# Side-chain replacements at a nanobody interface with a Paenibacillus BppU domain protein

## The starting interface

The starting design is a 117-residue nanobody (VHH) modelled against strands and adjoining loops of a BppU N-terminal domain-containing protein from Paenibacillus.

Target sequence, possibly a single domain of the protein: MAMKNQNFEMFAGDTKNVTVTVTGVDLTGASVKWAMKKSIYNAEPDVYKDTLTGVTITAPDKFVIAFKPADTAALSGGFYHEAEVTDASGNVSTLLSGTITVNRSGV

Starting nanobody: QVQLVESGGGLVQSGDSLRLSCTASGRSISFYLVGWYRQAPGKRRELVADILDESFINYADSVKGRFTISRDNTKDTVYLQMNSLKPEDTAVYYCNAFRLLSKSSYWGKGTQVTVSS

Structure prediction before any mutation:
Amino acid sequence: MAMKNQNFEMFAGDTKNVTVTVTGVDLTGASVKWAMKKSIYNAEPDVYKDTLTGVTITAPDKFVIAFKPADTAALSGGFYHEAEVTDASGNVSTLLSGTITVNRSGV
Amino acid sequence: QVQLVESGGGLVQSGDSLRLSCTASGRSISFYLVGWYRQAPGKRRELVADILDESFINYADSVKGRFTISRDNTKDTVYLQMNSLKPEDTAVYYCNAFRLLSKSSYWGKGTQVTVSS
């Protein structure tokens, strides 16, 4: 089941793990793709993670997005983000969408 | 496949208001980033406003305070309320629906807005 309005904030350059709990989807044997982007006109997302790199499925209903400092050190402001699941049977569906605010570090 | 149909354009006078609608068919666009773009003759297509949800809305500087974007996902429709129209707002207005991970992008055929002084 896709979840809208999954909004959160972070500071640019932080090491941060974001745990997402999903409903209506069994992540056992699944893969997840996740990305965030400010502008649709750029060819590539500003940050991309997947279950090969940067996303870890930790339970049948949970996955973690792992941010490294370099992912966001040069970013600020509001970003659109979304995640997609491919379940164990190969079915692809939207998992979530929302916004991320990246705040500049005070130091 | 998603098909987008714009409506609500027309000829109005400076200072008037219009409300544009963009309605999707084929598939729901409730998870799409939806935007209004415009193109005047001889100019590049430019973003006017886009919306994901109530907490992610952007406007071009030239329309801030005059235009309002909103969406009704129960009708698969995105609206652009255009107040205090100026001759400079004359353009074809296009609706776009975009998904980041699939890189899916769908465009409507556009609706003409003409603002006379």

Numbering is sequential along each chain and follows no antibody scheme. All structures and effects described here are computed predictions, untested by experiment.

In CDR3, Leu100 and Leu101 lie across the target strands bearing Ala35 and Glu82. Beside them, binder Arg99 and Lys103 form salt bridges with target Glu82 and Glu44, respectively. Leu52 and Phe56 of CDR2 meet the surface around target Tyr80, Phe31 of CDR1 reaches the target's N-terminus, and framework Tyr37 rests on the target loop at Ile40 and Tyr41.

## The CDR3 tip

With Leu100 to Trp, the binder is expected to bind less tightly than the starting design. The leucine fits against target Ala35, Met36, Lys37, Tyr80 and Glu82, whereas the tryptophan candidate cannot be placed reliably. The indole is probably too large for this site.

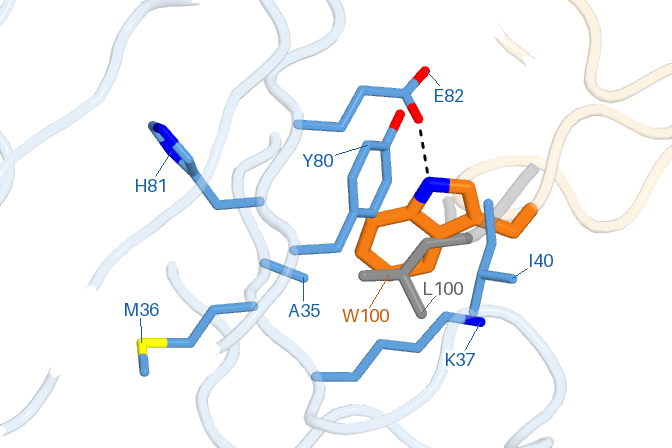
Binder Leu100 to Trp, with the old side chain in gray, the new one in orange and target residues, including Ala35, Lys37 and Tyr80, in blue. The close-ups each come from a single predicted structure, whose polar contacts are dashed; the discussion ignores those that don't recur across predictions.

The candidate combining Leu33 to Ile with Leu101 to Val is predicted to be a worse binder than the starting design. Binder Leu33 only grazes target Ile40, but Leu101 contacts target Lys33 through Ala35, Tyr48 and Glu82 through Glu84, with a backbone hydrogen bond to Glu82. No dependable pose emerges for the pair. Valine may be too short to span the patch, although the two effects cannot be separated here.

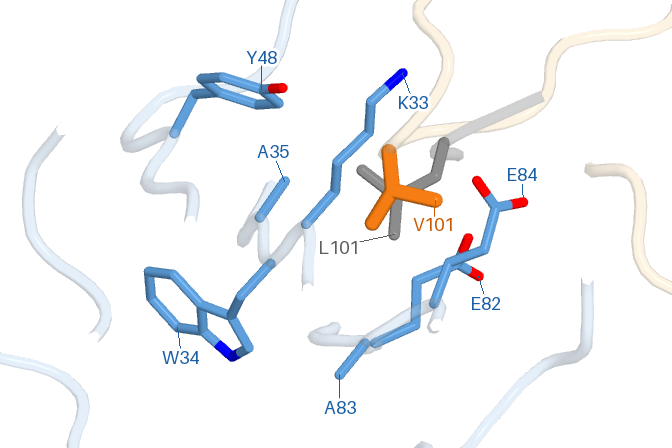
Binder Leu101 to Val among target Lys33, Trp34, Tyr48 and Glu82.

Leu101 to Gln is expected to give a poorer binder than the starting design. The model no longer settles on a binding mode. Glutamine is close to leucine in size, which suggests that its polar amide is ill suited to covering target Ala35 and Tyr48.

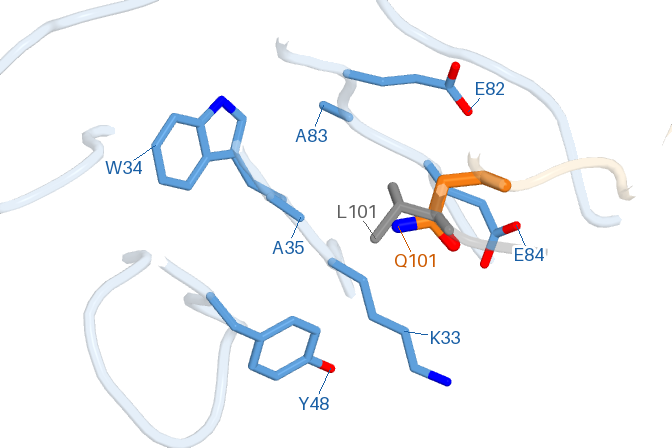
Binder Leu101 to Gln beside target Ala35, Tyr48 and Glu84.

## Around target Tyr80 and Glu82

After Leu52 to Phe, the predicted affinity is much higher. The leucine contacts target Tyr80 and Gly98, while the phenylalanine contacts Tyr80 and Ser97, plausibly offering the tyrosine a broader, aromatic surface.

Packing also shifts elsewhere. Binder Phe31 gains target Ser97, binder Leu33 gains Tyr80, and framework Leu47 gains Ile40. Binder Tyr37, Phe56 and Phe98 lose target Tyr41, Thr99 and Ile40, respectively, so part of the benefit may come from a reseating of the nanobody. This candidate becomes the current lead.

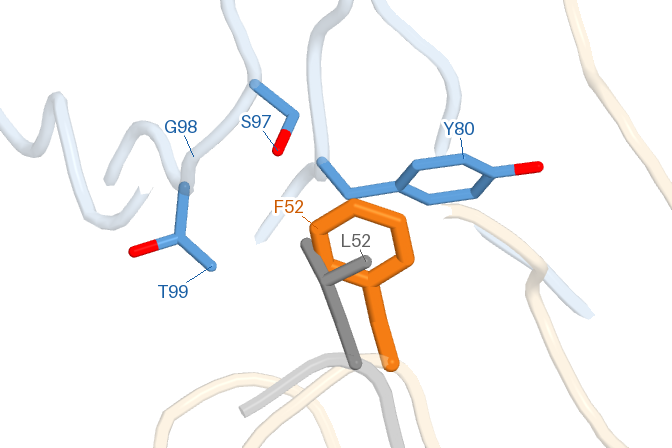
Binder Leu52 to Phe with target Tyr80, Ser97, Gly98 and Thr99.

With Arg99 to Leu, the binder is predicted to bind far less avidly than the current lead. The arginine's salt bridge to target Glu82 and hydrogen bond to Thr94 give way to glancing contact with those residues and Tyr80. A backbone hydrogen bond appears between binder Leu100 and target Glu82, but it apparently cannot replace the charge pairing.

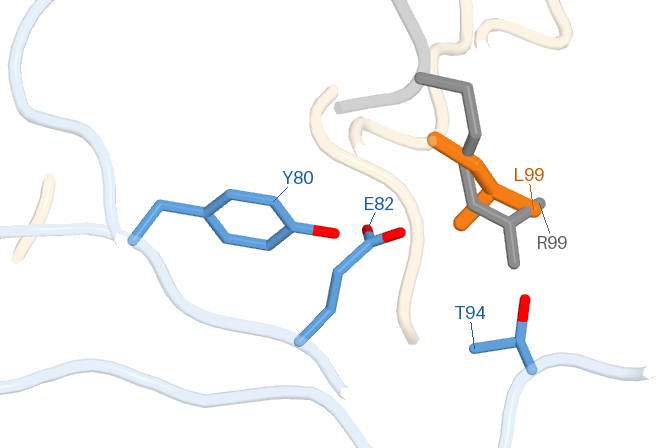
Binder Arg99 to Leu facing target Tyr80, Glu82 and Thr94.

With Leu33 to Ile alone, the binder is expected to bind less tightly. Isoleucine keeps target Tyr80 and adds Ile40, yet binder Phe31, Phe56 and Phe98 lose their respective contacts with target Ser97, Gly78 and Lys37. Branching next to the backbone may disturb how the surrounding loops sit.

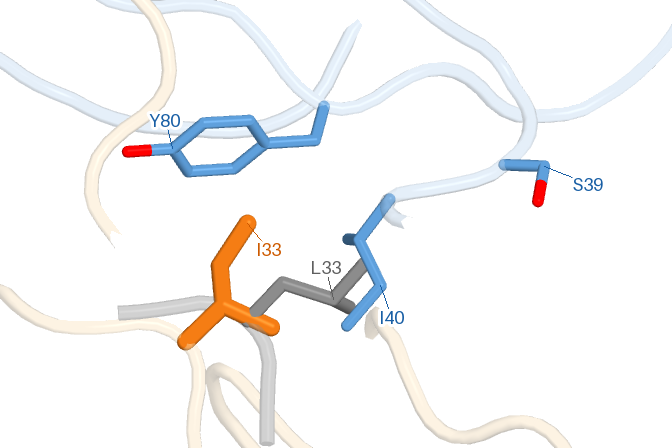
Binder Leu33 to Ile near target Ser39, Ile40 and Tyr80.

The Leu101 to Arg candidate is predicted to be a far worse binder than the current lead. The leucine packs broadly, but the arginine candidate finds no credible pose, even though target Glu82 and Glu84 offer nearby negative charges. As with glutamine, the inference is that this patch needs a nonpolar partner.

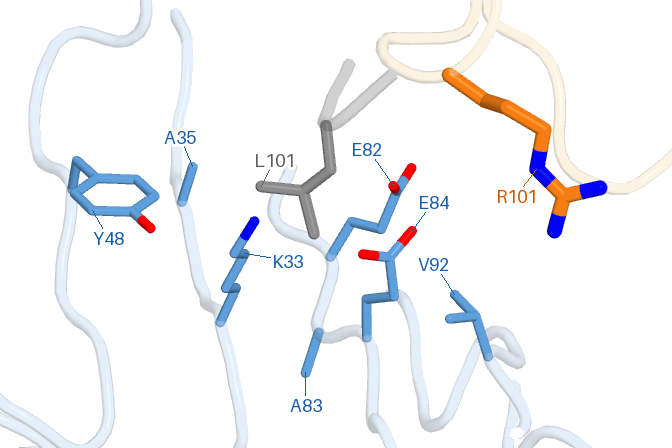
Binder Leu101 to Arg, laid onto the earlier design's pose, with target Lys33, Tyr48, Glu82 and Glu84.

Leu33 to Ile together with Arg99 to Leu is expected to yield a poorer binder than the current lead. Binder residue 33 stays on target Tyr80, while residue 99 again gives up its polar bonds to target Glu82 and Thr94. Binder Phe98 also leaves target Lys37 and Ala43. The penalty is milder than for Arg99 to Leu alone, a difference the contacts do not explain.

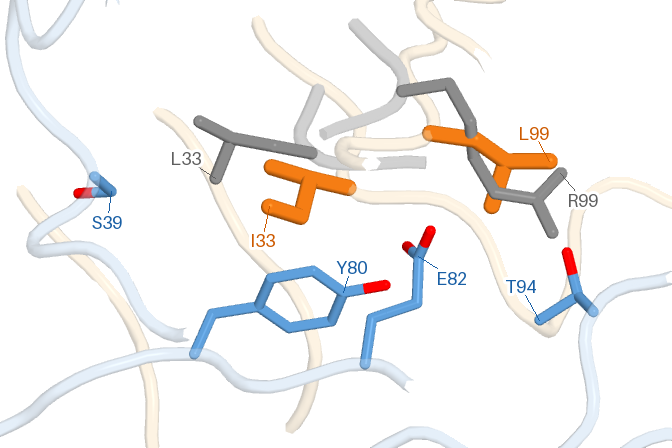
Binder Arg99 to Leu and Leu33 to Ile with target Ser39, Tyr80, Glu82 and Thr94.

## The target's Ile40 loop and N-terminus

After Asp50 to Ala, the computed affinity is much lower. The aspartate only brushes target Ile40, and alanine actually packs against it. However, binder Phe31, Leu33 and Phe98 lose target Ser97, Tyr80 and Lys37, respectively. Asp50 may help position the binding loops despite having little direct contact.

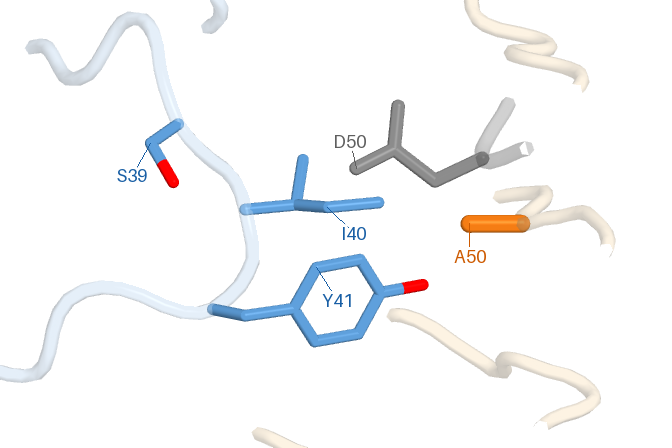
Binder Asp50 to Ala beside target Ser39, Ile40 and Tyr41.

With Ser30 to Arg, the binder is predicted to hold the target far less avidly. The serine lies just within reach of target Lys4, whereas the arginine finds no stable partner, and neighbouring binder Phe31 loses target Thr94 and Ser97. Repulsion between the arginine and Lys4 could be displacing CDR1.

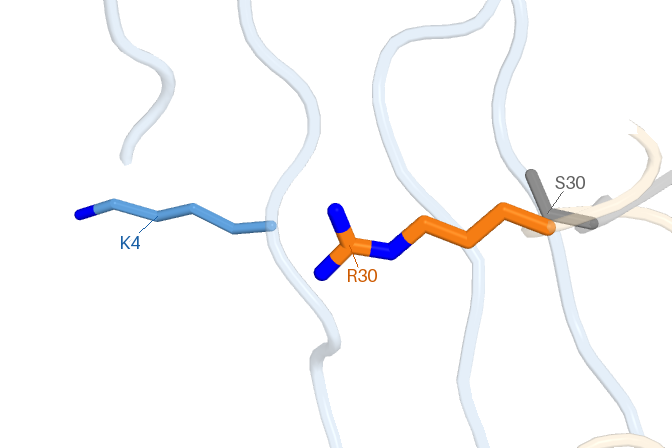
Binder Ser30 to Arg near target Lys4.

## The surface around target Lys37

With Asn58 to Asp and Leu100 to Phe, binding is expected to be much weaker. In the current lead, binder Asn58 is marginally in touch with target Ile40, while Leu100 nestles among target Ala35, Met36, Lys37, Pro45, Tyr80 and Glu82. The candidate has no well-defined pose. Crowding by the ring would agree with the tryptophan result, but the added negative charge may also contribute.

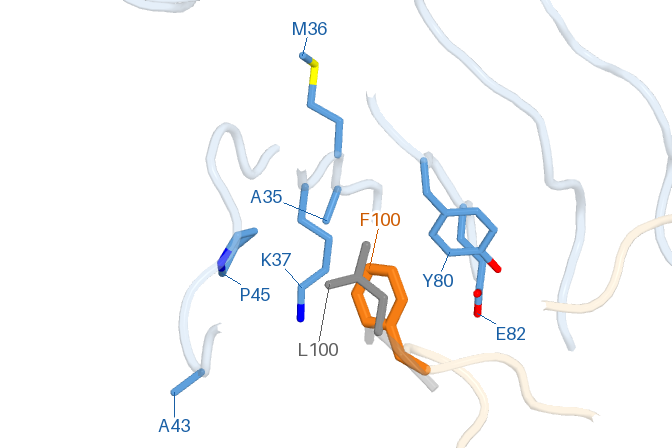
Binder Leu100 to Phe among target Ala35, Lys37, Pro45 and Tyr80.

The Leu100 to Arg candidate is modelled as a far worse binder than the current lead. It too lacks a reliable placement. Arginine brings a long, charged side chain into the leucine's site next to target Lys37, so both size and charge probably count against it.

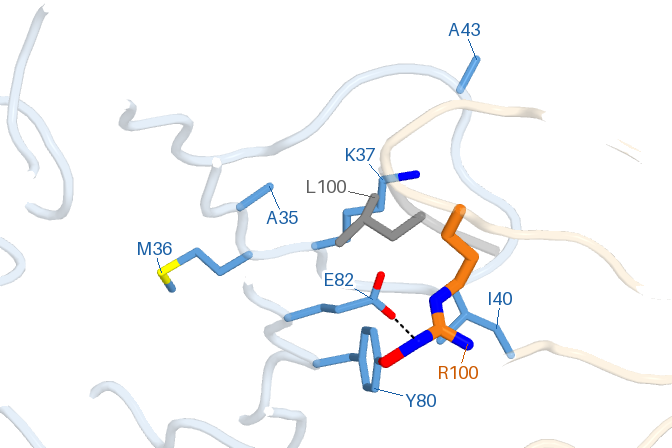
Binder Leu100 to Arg with target Met36, Lys37, Tyr80 and Glu82.

## Along target Thr94 to Thr99

Ser55 to His is expected to make a better binder than the current lead. Both side chains rest on target Thr99 and no other contact changes, so the contacts leave the gain unexplained, although the larger ring may cover the threonine more fully. His55 joins Phe52 in the current lead.

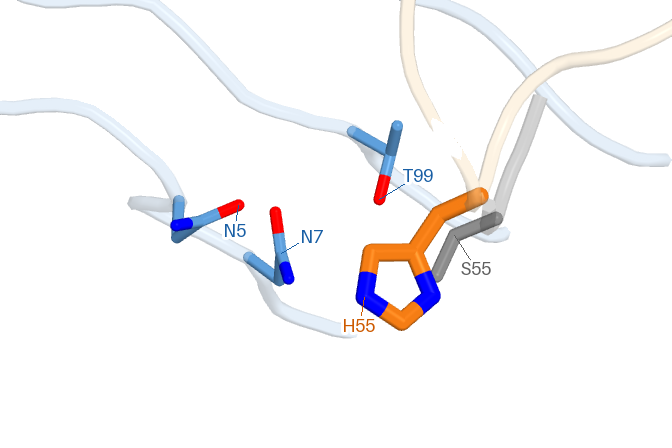
Binder Ser55 to His with target Asn5, Asn7 and Thr99.

After Ser30 to Arg in this new background, the predicted affinity is much lower. The serine's faint contact with target Lys4 again disappears, and binder Phe31 now loses target Ala2, Lys4 and Thr94. This supports the inference that a long, positive side chain here unsettles CDR1.

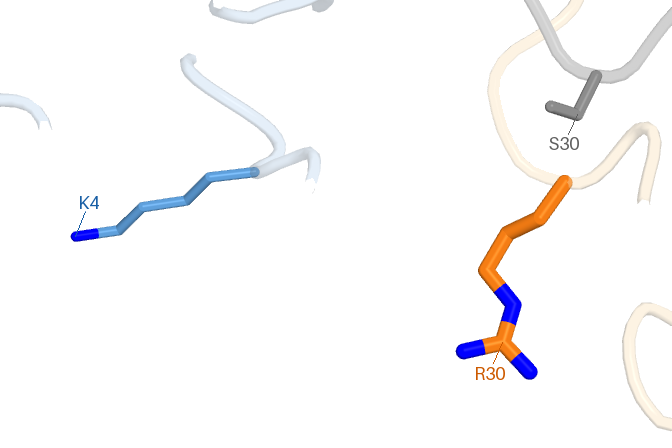
Binder Ser30 to Arg alongside target Lys4.

With Phe31 to Leu, the binder is predicted to bind less avidly. Leucine retains target Ala2, Lys4 and Thr94 but not Ser97, and binder Phe98 loses target Lys37. The aromatic ring seems better able to bridge the target's N-terminus and the Ser97 strand.

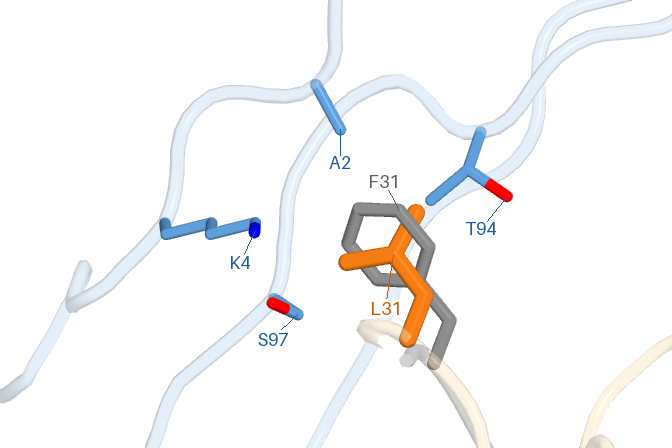
Binder Phe31 to Leu among target Ala2, Lys4, Thr94 and Ser97.

With Arg99 to Leu, the His55-containing binder is expected to bind much less tightly. The salt bridge to target Glu82 and the hydrogen bond to Thr94 are lost, and binder Phe31 comes away from target Thr94 and Ser97. New hydrogen bonds, from binder Ser30 to target Lys4 and from the Leu100 backbone to target Glu82, appear insufficient to compensate.

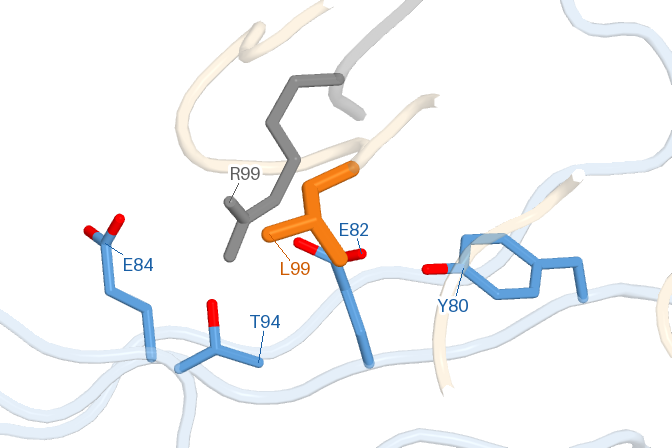
Binder Arg99 to Leu with target Tyr80, Glu82, Glu84 and Thr94.

## Between the target's Ser39 loop and Tyr80 strand

The candidate carrying Leu33 to Met and Phe56 to Thr is predicted to be a better binder than the current lead. Where the leucine meets only target Tyr80, the longer, flexible methionine also reaches Lys37, Ser39 and Ile40. The threonine keeps target Phe79 but gives up the phenylalanine's contacts with Lys38, Gly78 and Tyr80.

Binder Asp50 now packs against target Ser39 and hydrogen bonds to the Ile40 backbone. Binder Phe31 gains a backbone hydrogen bond to target Tyr80, while Phe52 loses target Ser97. More reach at position 33 and less bulk at 56 may together let the target loop settle closer, but neither replacement can be credited alone. Both are carried forward.

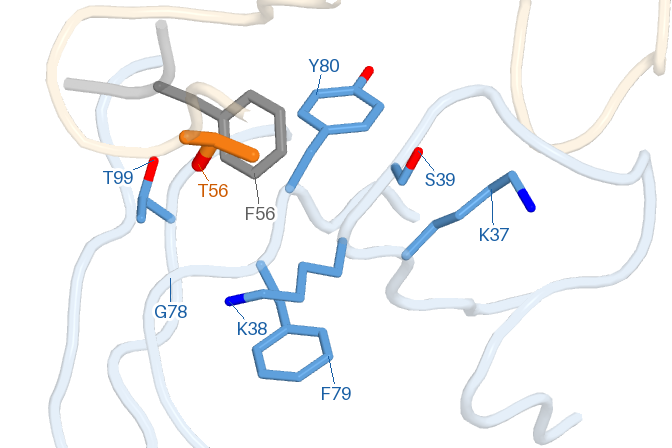
Binder Phe56 to Thr with target Lys38, Gly78, Phe79 and Tyr80.

Met33 to Ile with Thr56 to Phe is expected to produce a far poorer binder than the current lead. Isoleucine holds only target Tyr80, dropping Lys37, Ser39 and Ile40. The restored phenylalanine adds target Tyr80 and Thr99, but binder Phe31 loses its backbone hydrogen bond to Tyr80. Wider contact at position 56 apparently does not make up for these losses, though the replacements are again not separated.

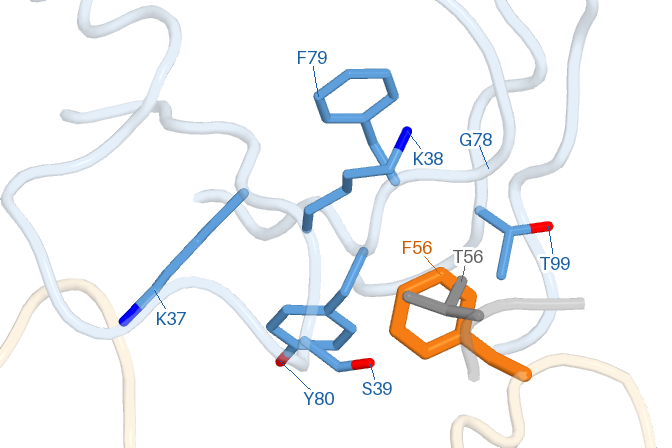
Binder Thr56 to Phe beside target Phe79, Tyr80 and Thr99.

After His55 to Ser and Arg99 to Leu, the modelled affinity is much lower. The serine only skims target Gly78 and Thr99, where histidine rests firmly on Thr99, and the leucine forfeits the bonds to target Glu82 and Thr94. The earlier single replacements suggest that both contribute, with the loss of arginine weighing more.

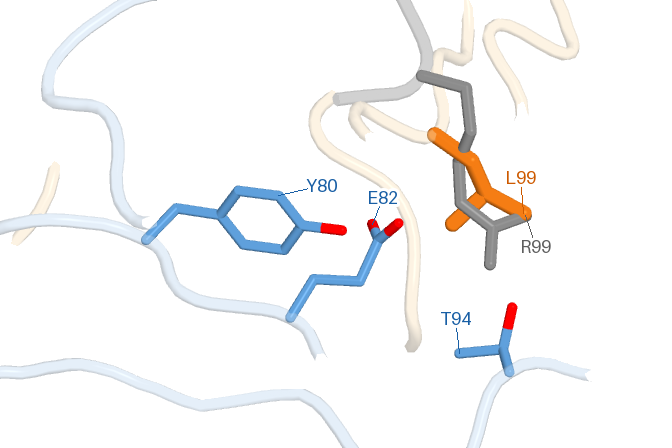
Binder Arg99 to Leu opposite target Tyr80, Glu82 and Thr94.

## The whole interface

The best design overall carries Leu33 to Met, Leu52 to Phe, Ser55 to His and Phe56 to Thr. It is predicted to bind far better than the starting design, and its interface is modelled with confidence.

Final nanobody: QVQLVESGGGLVQSGDSLRLSCTASGRSISFYMVGWYRQAPGKRRELVADIFDEHTINYADSVKGRFTISRDNTKDTVYLQMNSLKPEDTAVYYCNAFRLLSKSSYWGKGTQVTVSS

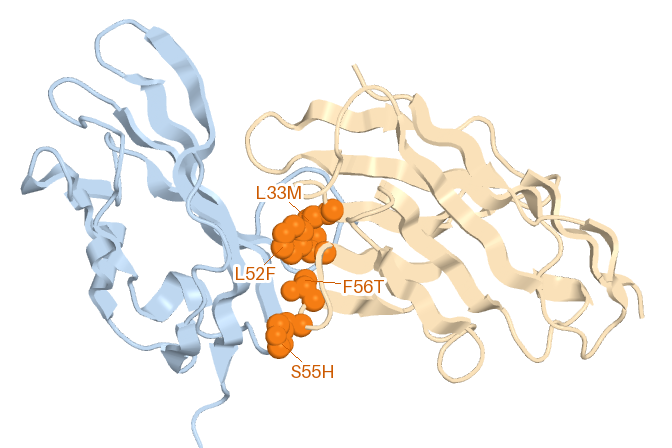
The final complex, with the target in pale blue, the binder in pale orange and side chains that differ from the start as orange spheres.

The predictions favor a binder anchored by CDR3. Positions 100 and 101 suit medium-sized, nonpolar leucines lying across the target's Ala35 and Glu82 strands, and position 99 suits an arginine that engages both target Glu82 and Thr94.

Around target Tyr80, they favor phenylalanine at binder positions 31 and 52, with histidine at 55 against target Thr99. Methionine at 33 and threonine at 56 are favored as a pair, together with an aspartate at 50 that can hydrogen bond to the target's Ser39 and Ile40 loop.

They disfavor bulky or positively charged residues at binder position 100, glutamine or arginine at 101, and leucine in place of Arg99 or Phe31. Arginine at 30, isoleucine at 33 and alanine at 50 also lower predicted binding. The last two can add a local contact while others are lost, so a replacement is best judged by its effect on the whole interface.